Fitting a nanobody to an ABM domain-containing protein from Methylophaga

This site mixes greasy patches with charged side chains, so a binder has to cover methionines and aromatic rings without stranding the glutamates and lysines beside them. The target is an ABM domain-containing protein from an unclassified Methylophaga. None of these binders has been made or assayed, and every structure and outcome is a computed prediction.

Target sequence: MNKTDYVIDVAVFTVKEEFVAQLPTIRADLRQALKGFSGFLGLESLSPIGDSRIFVDLAKWDTMESVKVVAQAFESGDERFLPLMEAVEELNFMGYFQP

Starting nanobody: QVQLVESGGGLVQAGGSLTLSCVASGRTAFLQIMGWFRQAPGKEREFVAAINLIDRSTNYADSVKGRFTISRDDAKNTVYLQMNSLKPEETAVYYCAARYTPFEDYGDDNFPYWGQGTQVTVSS

Structure prediction before any mutation:
Amino acid sequence: MNKTDYVIDVAVFTVKEEFVAQLPTIRADLRQALKGFSGFLGLESLSPIGDSRIFVDLAKWDTMESVKVVAQAFESGDERFLPLMEAVEELNFMGYFQP
Amino acid sequence: QVQLVESGGGLVQAGGSLTLSCVASGRTAFLQIMGWFRQAPGKEREFVAAINLIDRSTNYADSVKGRFTISRDDAKNTVYLQMNSLKPEETAVYYCAARYTPFEDYGDDNFPYWGQGTQVTVSS
């Protein structure tokens, strides 16, 4: 937290129509899951203006190593991420950025 | 959480061509990299080609550059490997591999999802 460098994980994703109403709960649970990983600094959950089903999550991490750990857990099917994985129709963009 | 099924292998004469296909099913929405590896008899499995499903960027092993082309369908769950000017030493089992992360380390230990492979035999 006192480091001048951090990593932002930018995810742009389309949510299945039947899951849009549940997304606030899914995102709240996602935030709690991410808090369990070392190096997590915060999550900003953005919603579209208008009728789009495209959403943006900005996850902040202290290092790229911390990001890789959570990415591997997600990829291995960690139960904490299953609700989000079920809700997503398409990953429109994902990338990692630094100031 | 992802299943991969290869197809298109077979017997071909040296100098010939084949197209391999790999279809992903399951939780495919998060796939970012799909690629191909091969294992010849008595050799370690080696990287052949990969494509980033989001931006379509590609990477190739030096031994296949200019002869092999990797591509993907619009739905981002099927990849193709067009293999031209095939050589007998390219006889191998070809495996499809996939992962959710876009990192450019293409070692086979960086891929959690694998197909069962398809045999390609290139005769003299």

Numbering is sequential along each chain, with no antibody scheme. At the start, the binder's CDR1 sets Phe30 against target Phe74, Met85 and Val88. In CDR3, Tyr100 lies against target Phe74, Glu75 and Met85, while Phe103 covers target Met64, Lys68 and Tyr96. Each candidate is built on the parent, meaning the best design so far, and compared with it. Mutations always refer to the binder.

1. Following F30I, Y100F and Y113L, the target is predicted to be bound far more weakly than by the parent. In CDR1, Ile30 keeps target Met85 and Val88 but loses Phe74. In CDR3, Phe100 preserves the tyrosine's contacts, while Leu113 gives up a hydrogen bond to the backbone of target Glu75. The losses at 30 and 113 are plausible causes, despite new Glu75 contacts from binder Arg99 and Thr101.

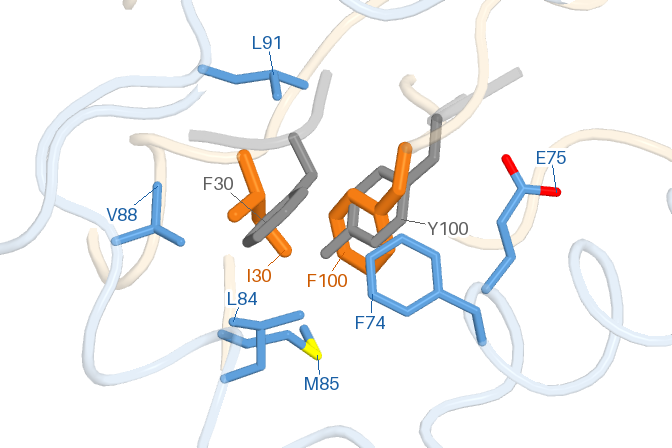
Y100F and F30I near target Phe74, Glu75, Met85 and Val88, with old side chains gray, new ones orange and target residues blue. These views use one predicted model apiece and draw its polar contacts as dashes; a bond that most other predictions lack is treated as absent in the text.

2. The R99N and Y100L variant, modelled with the target, seems a much weaker binder. In the parent's CDR3, Arg99 only grazes target Glu75, whereas Tyr100 leans on it and hydrogen-bonds to it through the backbone. The candidate has no reliable placement, so contacts cannot say whether losing the charge or the ring matters more.

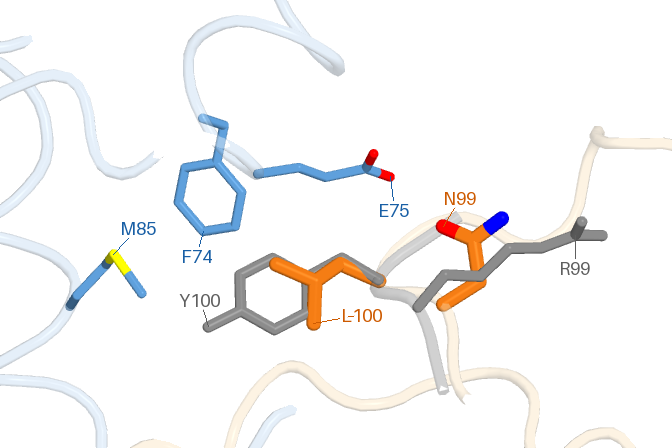
Y100L and R99N with target Phe74, Glu75 and Met85.

3. Bottom line on R99D and Y113H: much poorer predicted binding. No trustworthy complex emerges. Aspartate puts a negative charge near target Glu75, and histidine may be too short to make Tyr113's hydrogen bond, but both explanations are inferences.

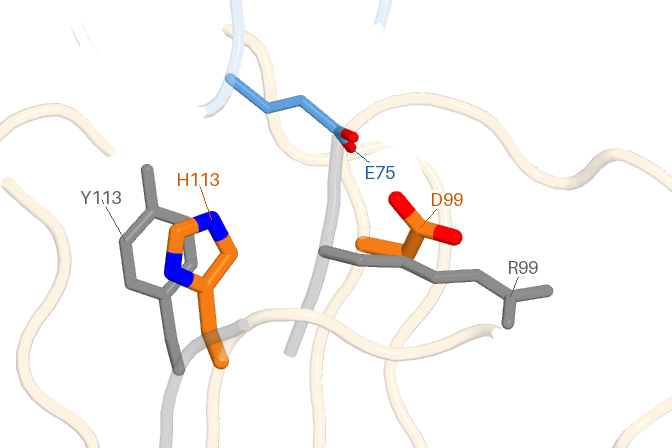
Y113H and R99D beside target Glu75.

4. Basically, A29S with T101G pushes predicted binding downward. In CDR1, Ser29 skims target Val88, Glu89 and Leu91 much as alanine does. In CDR3, Gly101 trades threonine's light touch on target Ala71 and Glu75 for a backbone hydrogen bond to Glu75. The contacts don't explain the drop, though glycine might loosen the loop.

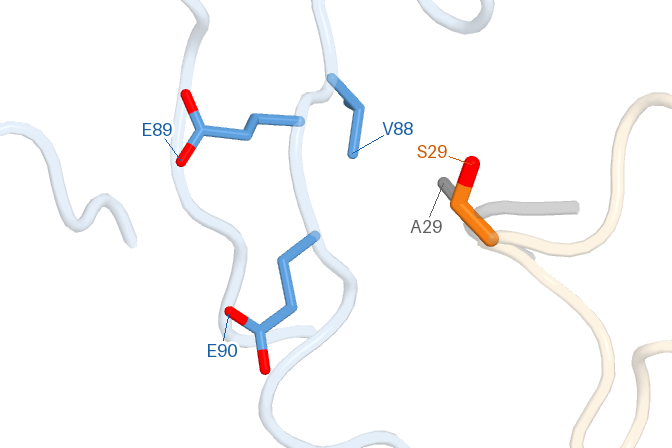
A29S near target Val88, Glu89 and Glu90.

5. Computed against the parent, I54Y with Y113T comes out negative for binding. In CDR2, Tyr54 turns a glancing contact into packing against target Leu91 and Asn92, with a hydrogen bond to the Leu91 backbone. Binder Ala29 also gains a backbone bond there. Thr113, however, loses the bond to target Glu75, which may outweigh those gains.

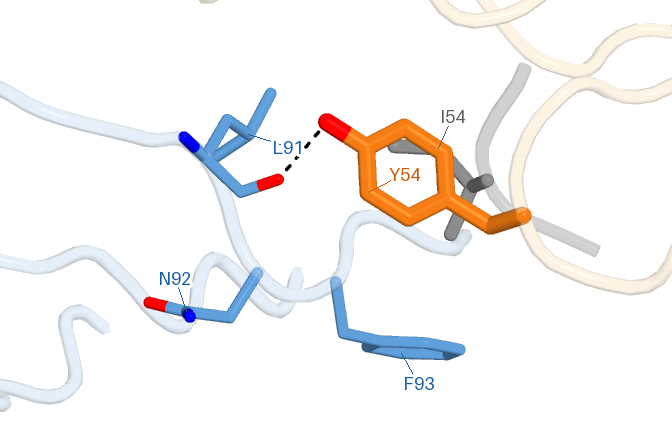
I54Y beside target Leu91, Asn92 and Phe93.

6. The predicted effect of R27E, F103Y and Y113A is reduced target engagement. In CDR1, Glu27 forfeits arginine's salt bridge to target Glu86 and most of its contact with Met85. Tyr103 keeps phenylalanine's partners, but Ala113 lets go of target Glu75. Elsewhere, a salt bridge from binder Lys76 to target Glu90 disappears and one from binder Asp105 to target Lys68 forms, so blame is hard to assign.

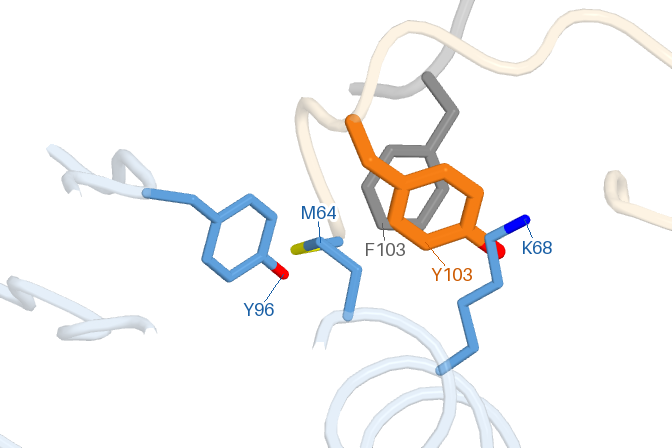
F103Y among target Met64, Lys68 and Tyr96.

7. Following R27L, F30H and Y100K, the target is expected to be held less well than by the parent. Leu27 keeps target Met85 but cannot pair with Glu86. His30 and Lys100 retain the old contacts, and the lysine adds a hydrogen bond to the backbone of target Phe74. Polar groups may be costly to bury on this greasy patch, even when they reach the same neighbours.

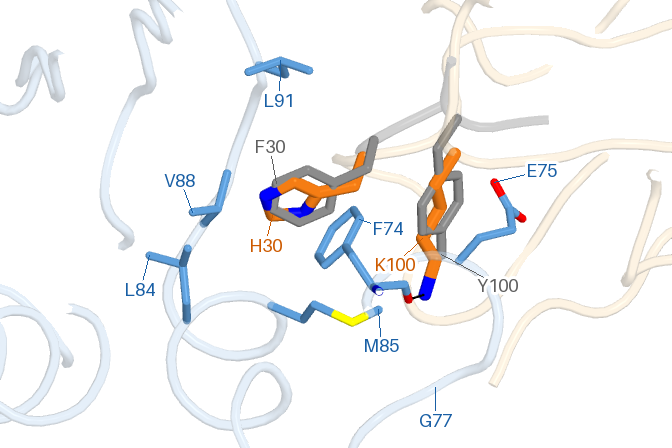
Y100K and F30H near target Phe74, Glu75, Met85 and Val88.

8. Modelled with the target, the R27D, A29Y and Y100I variant looks like a far weaker binder. It finds no dependable pose, leaving the cause open. Chemically, it swaps Arg27's salt bridge to target Glu86 for a like charge, adds bulk near target Val88, and removes the ring beside target Phe74.

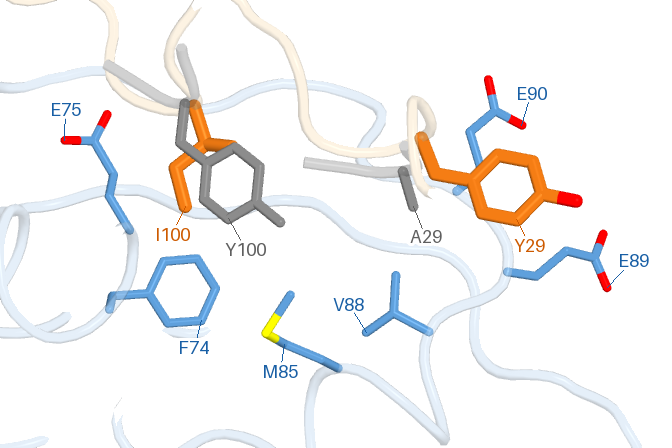
Y100I and A29Y with target Phe74, Glu75, Val88 and Glu89.

9. The bottom line on F30Y, Y100F and P112Y is that predicted binding is about unchanged. Tyr30 keeps phenylalanine's partners and adds target Leu91, while Phe100 matches the tyrosine it replaces. In CDR3, Tyr112 extends proline's contact with target Glu75 to Ser76. Ring-for-ring swaps appear tolerable here, but the extra contacts bring no net gain.

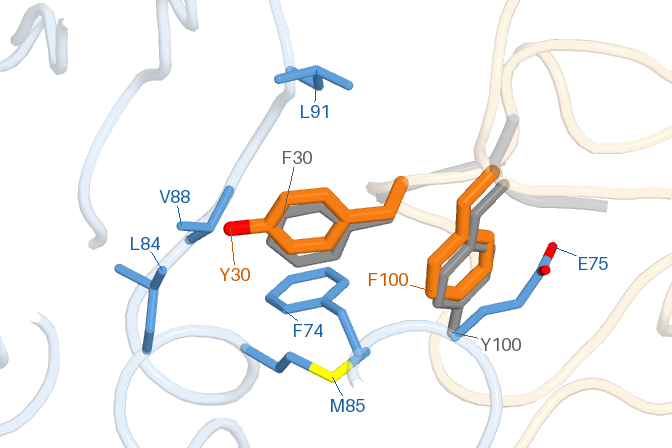
F30Y and Y100F against target Phe74, Glu75, Met85 and Leu91.

10. F30Y with R99G pushes predicted binding sharply downward. The model cannot settle on a complex. Since Tyr30 is tolerated in candidate 9, suspicion falls on Gly99. Arg99 hardly reaches target Glu75, so it may matter through its charge or by supporting CDR3.

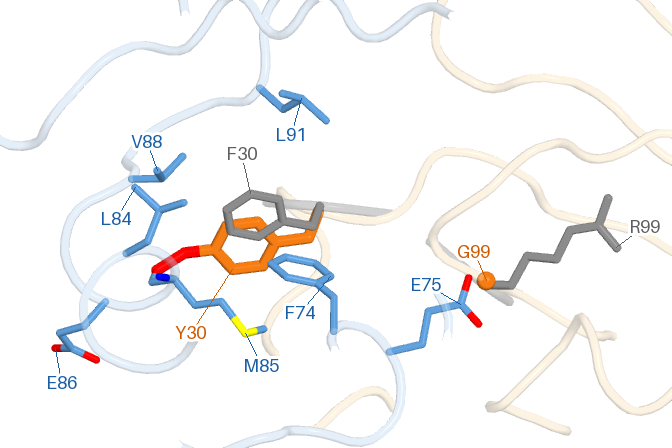
F30Y and R99G near target Phe74, Glu75, Met85 and Val88.

11. For Y100I with F103T, the computed outcome against the parent is negative for binding. Ile100 holds target Phe74 and Glu75 but loses Met85. Thr103 only brushes target Met64 and Lys68 and leaves Tyr96. Both side chains are smaller and branch near the backbone, and they probably cover the nonpolar surface less well.

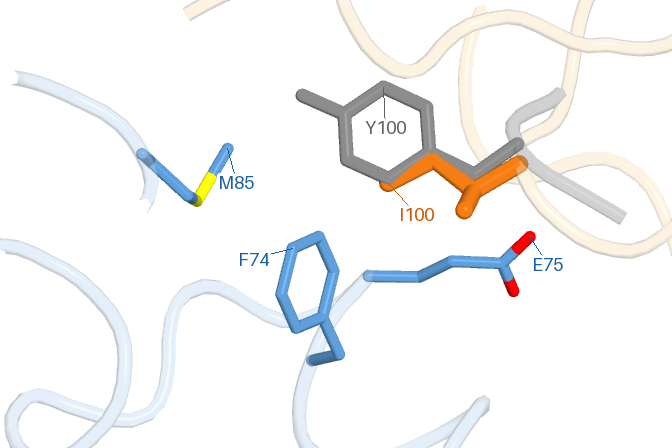
Y100I with target Phe74, Glu75 and Met85.

12. With F30Y, P102L and F103E, predicted target engagement is greatly reduced, and no credible pose remains. In the parent's CDR3, Pro102 and Phe103 both rest against target Tyr96. Losing proline's rigidity or putting a carboxylate on that patch could each hurt, even with target Lys68 nearby.

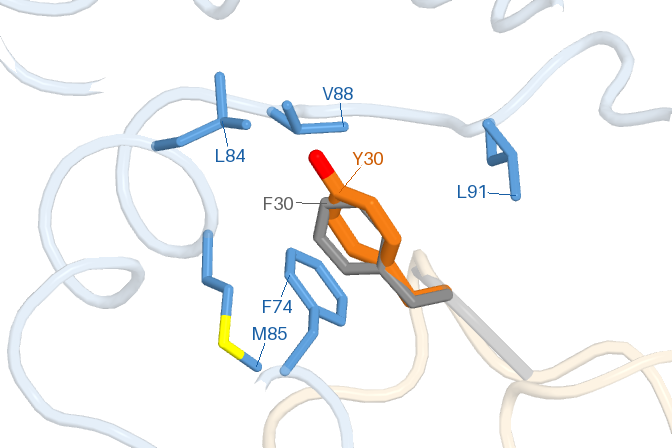
F30Y near target Phe74, Met85, Val88 and Leu91.

13. Following Y100F and P112G, the target is predicted to be bound better than by the parent. Phe100 keeps all of tyrosine's contacts, so the hydroxyl looks dispensable. Gly112 replaces proline's packing against target Glu75 with a backbone hydrogen bond, plausibly because glycine has a free amide NH and more freedom to turn. Neither mutation is tested alone, and both carry forward in the new parent.

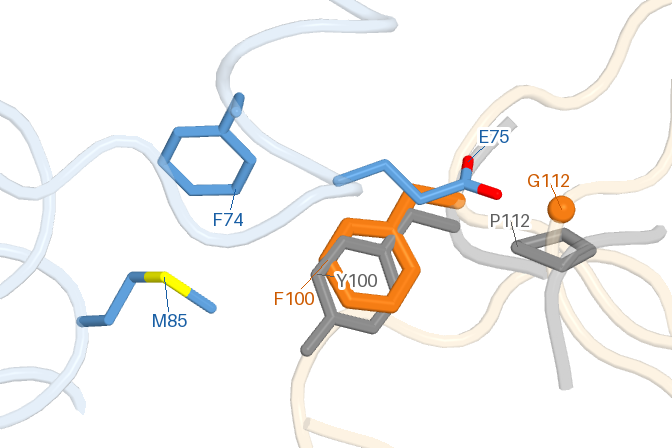
Y100F and P112G beside target Phe74, Glu75 and Met85.

14. The T101S and F103L variant, modelled in complex, seems no different as a binder. Ser101 turns a faint contact with target Tyr96 into a hydrogen bond, while Leu103 keeps target Lys68 but loses Met64 and Tyr96. The gain and loss may cancel, and the parent stays.

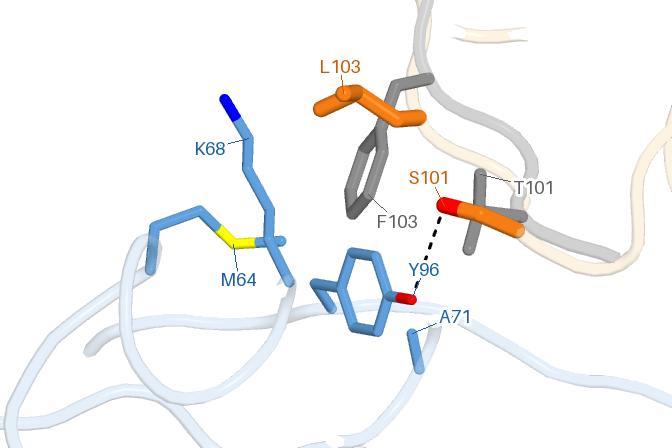
F103L and T101S near target Met64, Lys68, Ala71 and Tyr96.

15. Bottom line on A98Y and F100W: far poorer modelled binding. At the base of CDR3, Tyr98 is as marginal to target Glu75 as alanine is. Trp100 keeps target Phe74 and Glu75, loses Met85 and reaches Ala71 and Met94. The contacts don't account for so large a fall, though the added bulk could strain the loop.

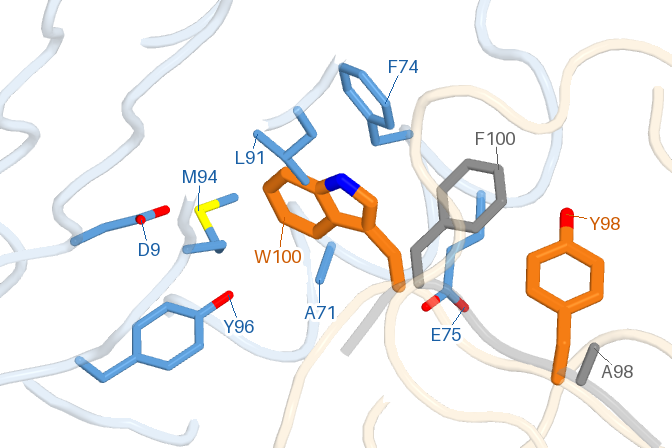
F100W and A98Y with target Ala71, Phe74, Glu75 and Met94.

16. Basically, A29K with Y106F moves predicted binding nowhere. Lys29 gains a hydrogen bond to the backbone of target Val88 but sits near the like charge of target Lys16, and these may offset each other. Position 106 in CDR3 makes no lasting contact with either ring. Binder Gln32 also slips off target Leu91, and Phe100 off Met85.

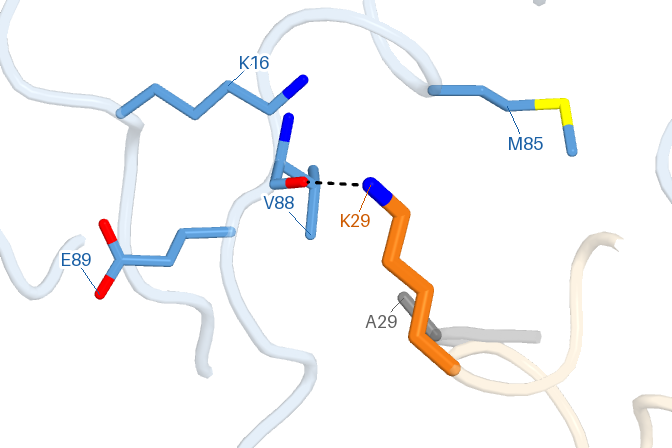
A29K near target Lys16, Met85, Val88 and Glu89.

17. Computed against the parent, F30P with Y113R is strongly negative for binding. There is no convincing pose to inspect. Proline removes the ring covering target Phe74, Met85 and Val88 and constrains CDR1. Arginine might seem a match for target Glu75, but Tyr113 bonds to that residue's backbone and lies against it, a fit that charge alone may not replace.

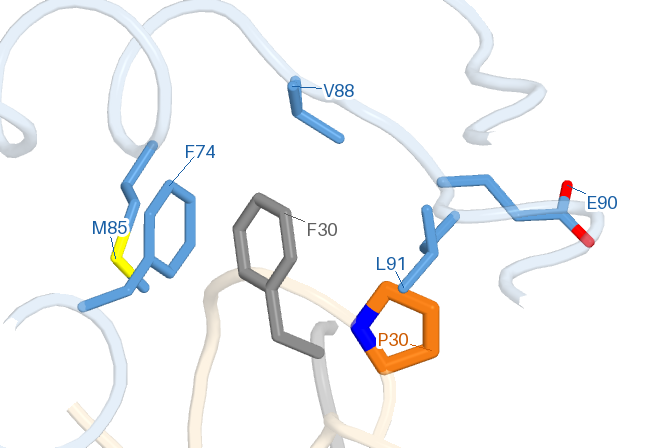
F30P with target Phe74, Met85 and Val88.

18. The effect of R27M, A29W and Q32W on predicted engagement is a steep reduction. In the parent's CDR1, Arg27 rests on target Met85, Gln32 meets Leu91, and Ala29 skims Glu89 and Leu91. The tryptophans may crowd that strand, but without a reliable complex this is a guess.

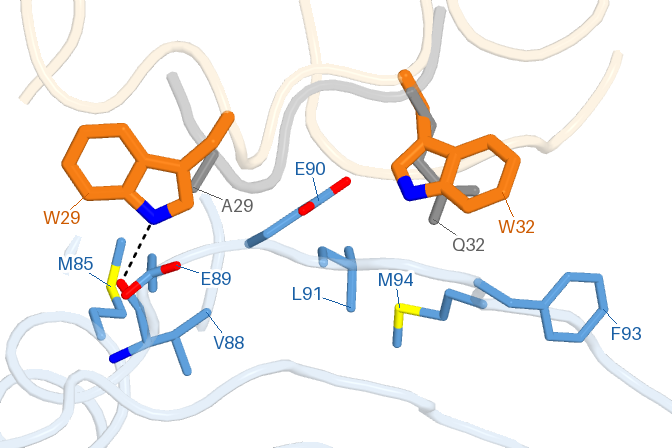
A29W and Q32W near target Val88, Glu89, Leu91 and Met94.

19. Following A29K, Q32V and F103L, the target is predicted to be bound far better than by the parent. Lys29 again bonds to the backbone of target Val88, close to Lys16. Val32 sits on target Met94, where glutamine touched Leu91, and Leu103 keeps all of phenylalanine's partners. Binder Ile54 now settles against target Leu91 and Phe93, and Thr101 against Tyr96, although Phe100 loses Met85. A small nonpolar residue at 32 may let the loops sit closer to the strands. A29K and F103L each appear in an earlier neutral candidate, which points toward Q32V or the combination without isolating either. All three mutations are kept.

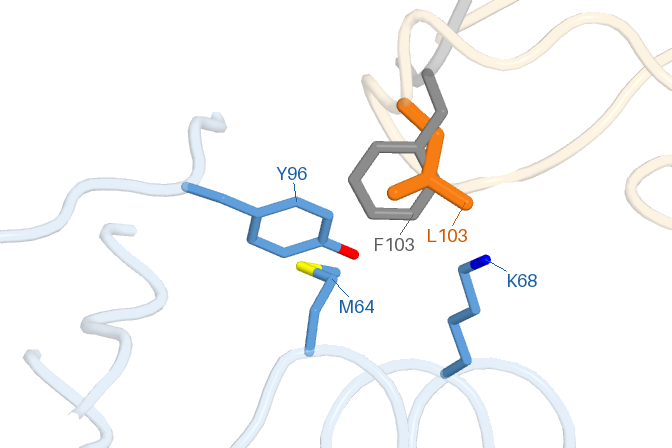
F103L against target Met64, Lys68 and Tyr96.

Candidate 19 is the best design overall. It carries A29K, Q32V, Y100F, F103L and P112G, has a confidently modelled interface, and is predicted to bind far better than the starting nanobody.

Final sequence: QVQLVESGGGLVQAGGSLTLSCVASGRTKFLVIMGWFRQAPGKEREFVAAINLIDRSTNYADSVKGRFTISRDDAKNTVYLQMNSLKPEETAVYYCAARFTPLEDYGDDNFGYWGQGTQVTVSS

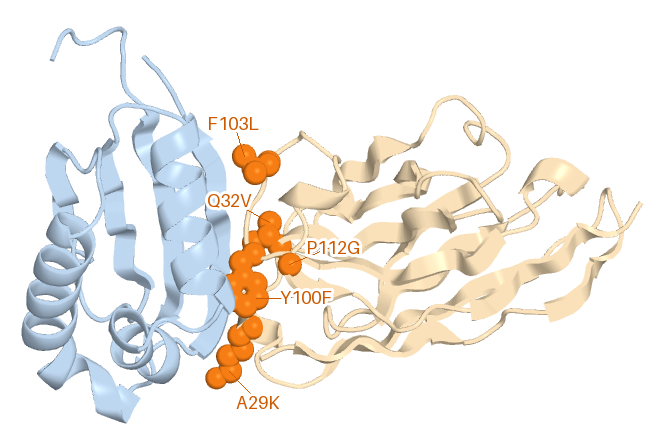
The whole final complex, with the target pale blue, the binder pale orange and side chains that differ from the start as orange spheres.

So what does this target want? Every candidate changes several residues, so these preferences are inferred. Around target Phe74, Met85 and Val88, the predictions favor phenylalanine-sized rings at binder positions 30 and 100. At target Glu75, they favor hydrogen bonds from the binder's backbone at Phe100 and Gly112 and from the side chain of Tyr113. Across target Leu91, Phe93, Met94 and Tyr96, and over to Met64 and Lys68, they favor moderate nonpolar residues: Val32, Ile54, Pro102, and leucine or phenylalanine at 103. Lys29 is accommodated despite the neighbouring positive charge.

The predictions also favor leaving binder Arg27, Arg99 and Tyr113 alone, since every candidate that replaces one fares worse. They argue against polar or charged residues on the greasy patches, and against large aromatics at 29, 32 and 98 or tryptophan at 100. Here, added contacts often bring no predicted gain, and modest side chains that fit together do best.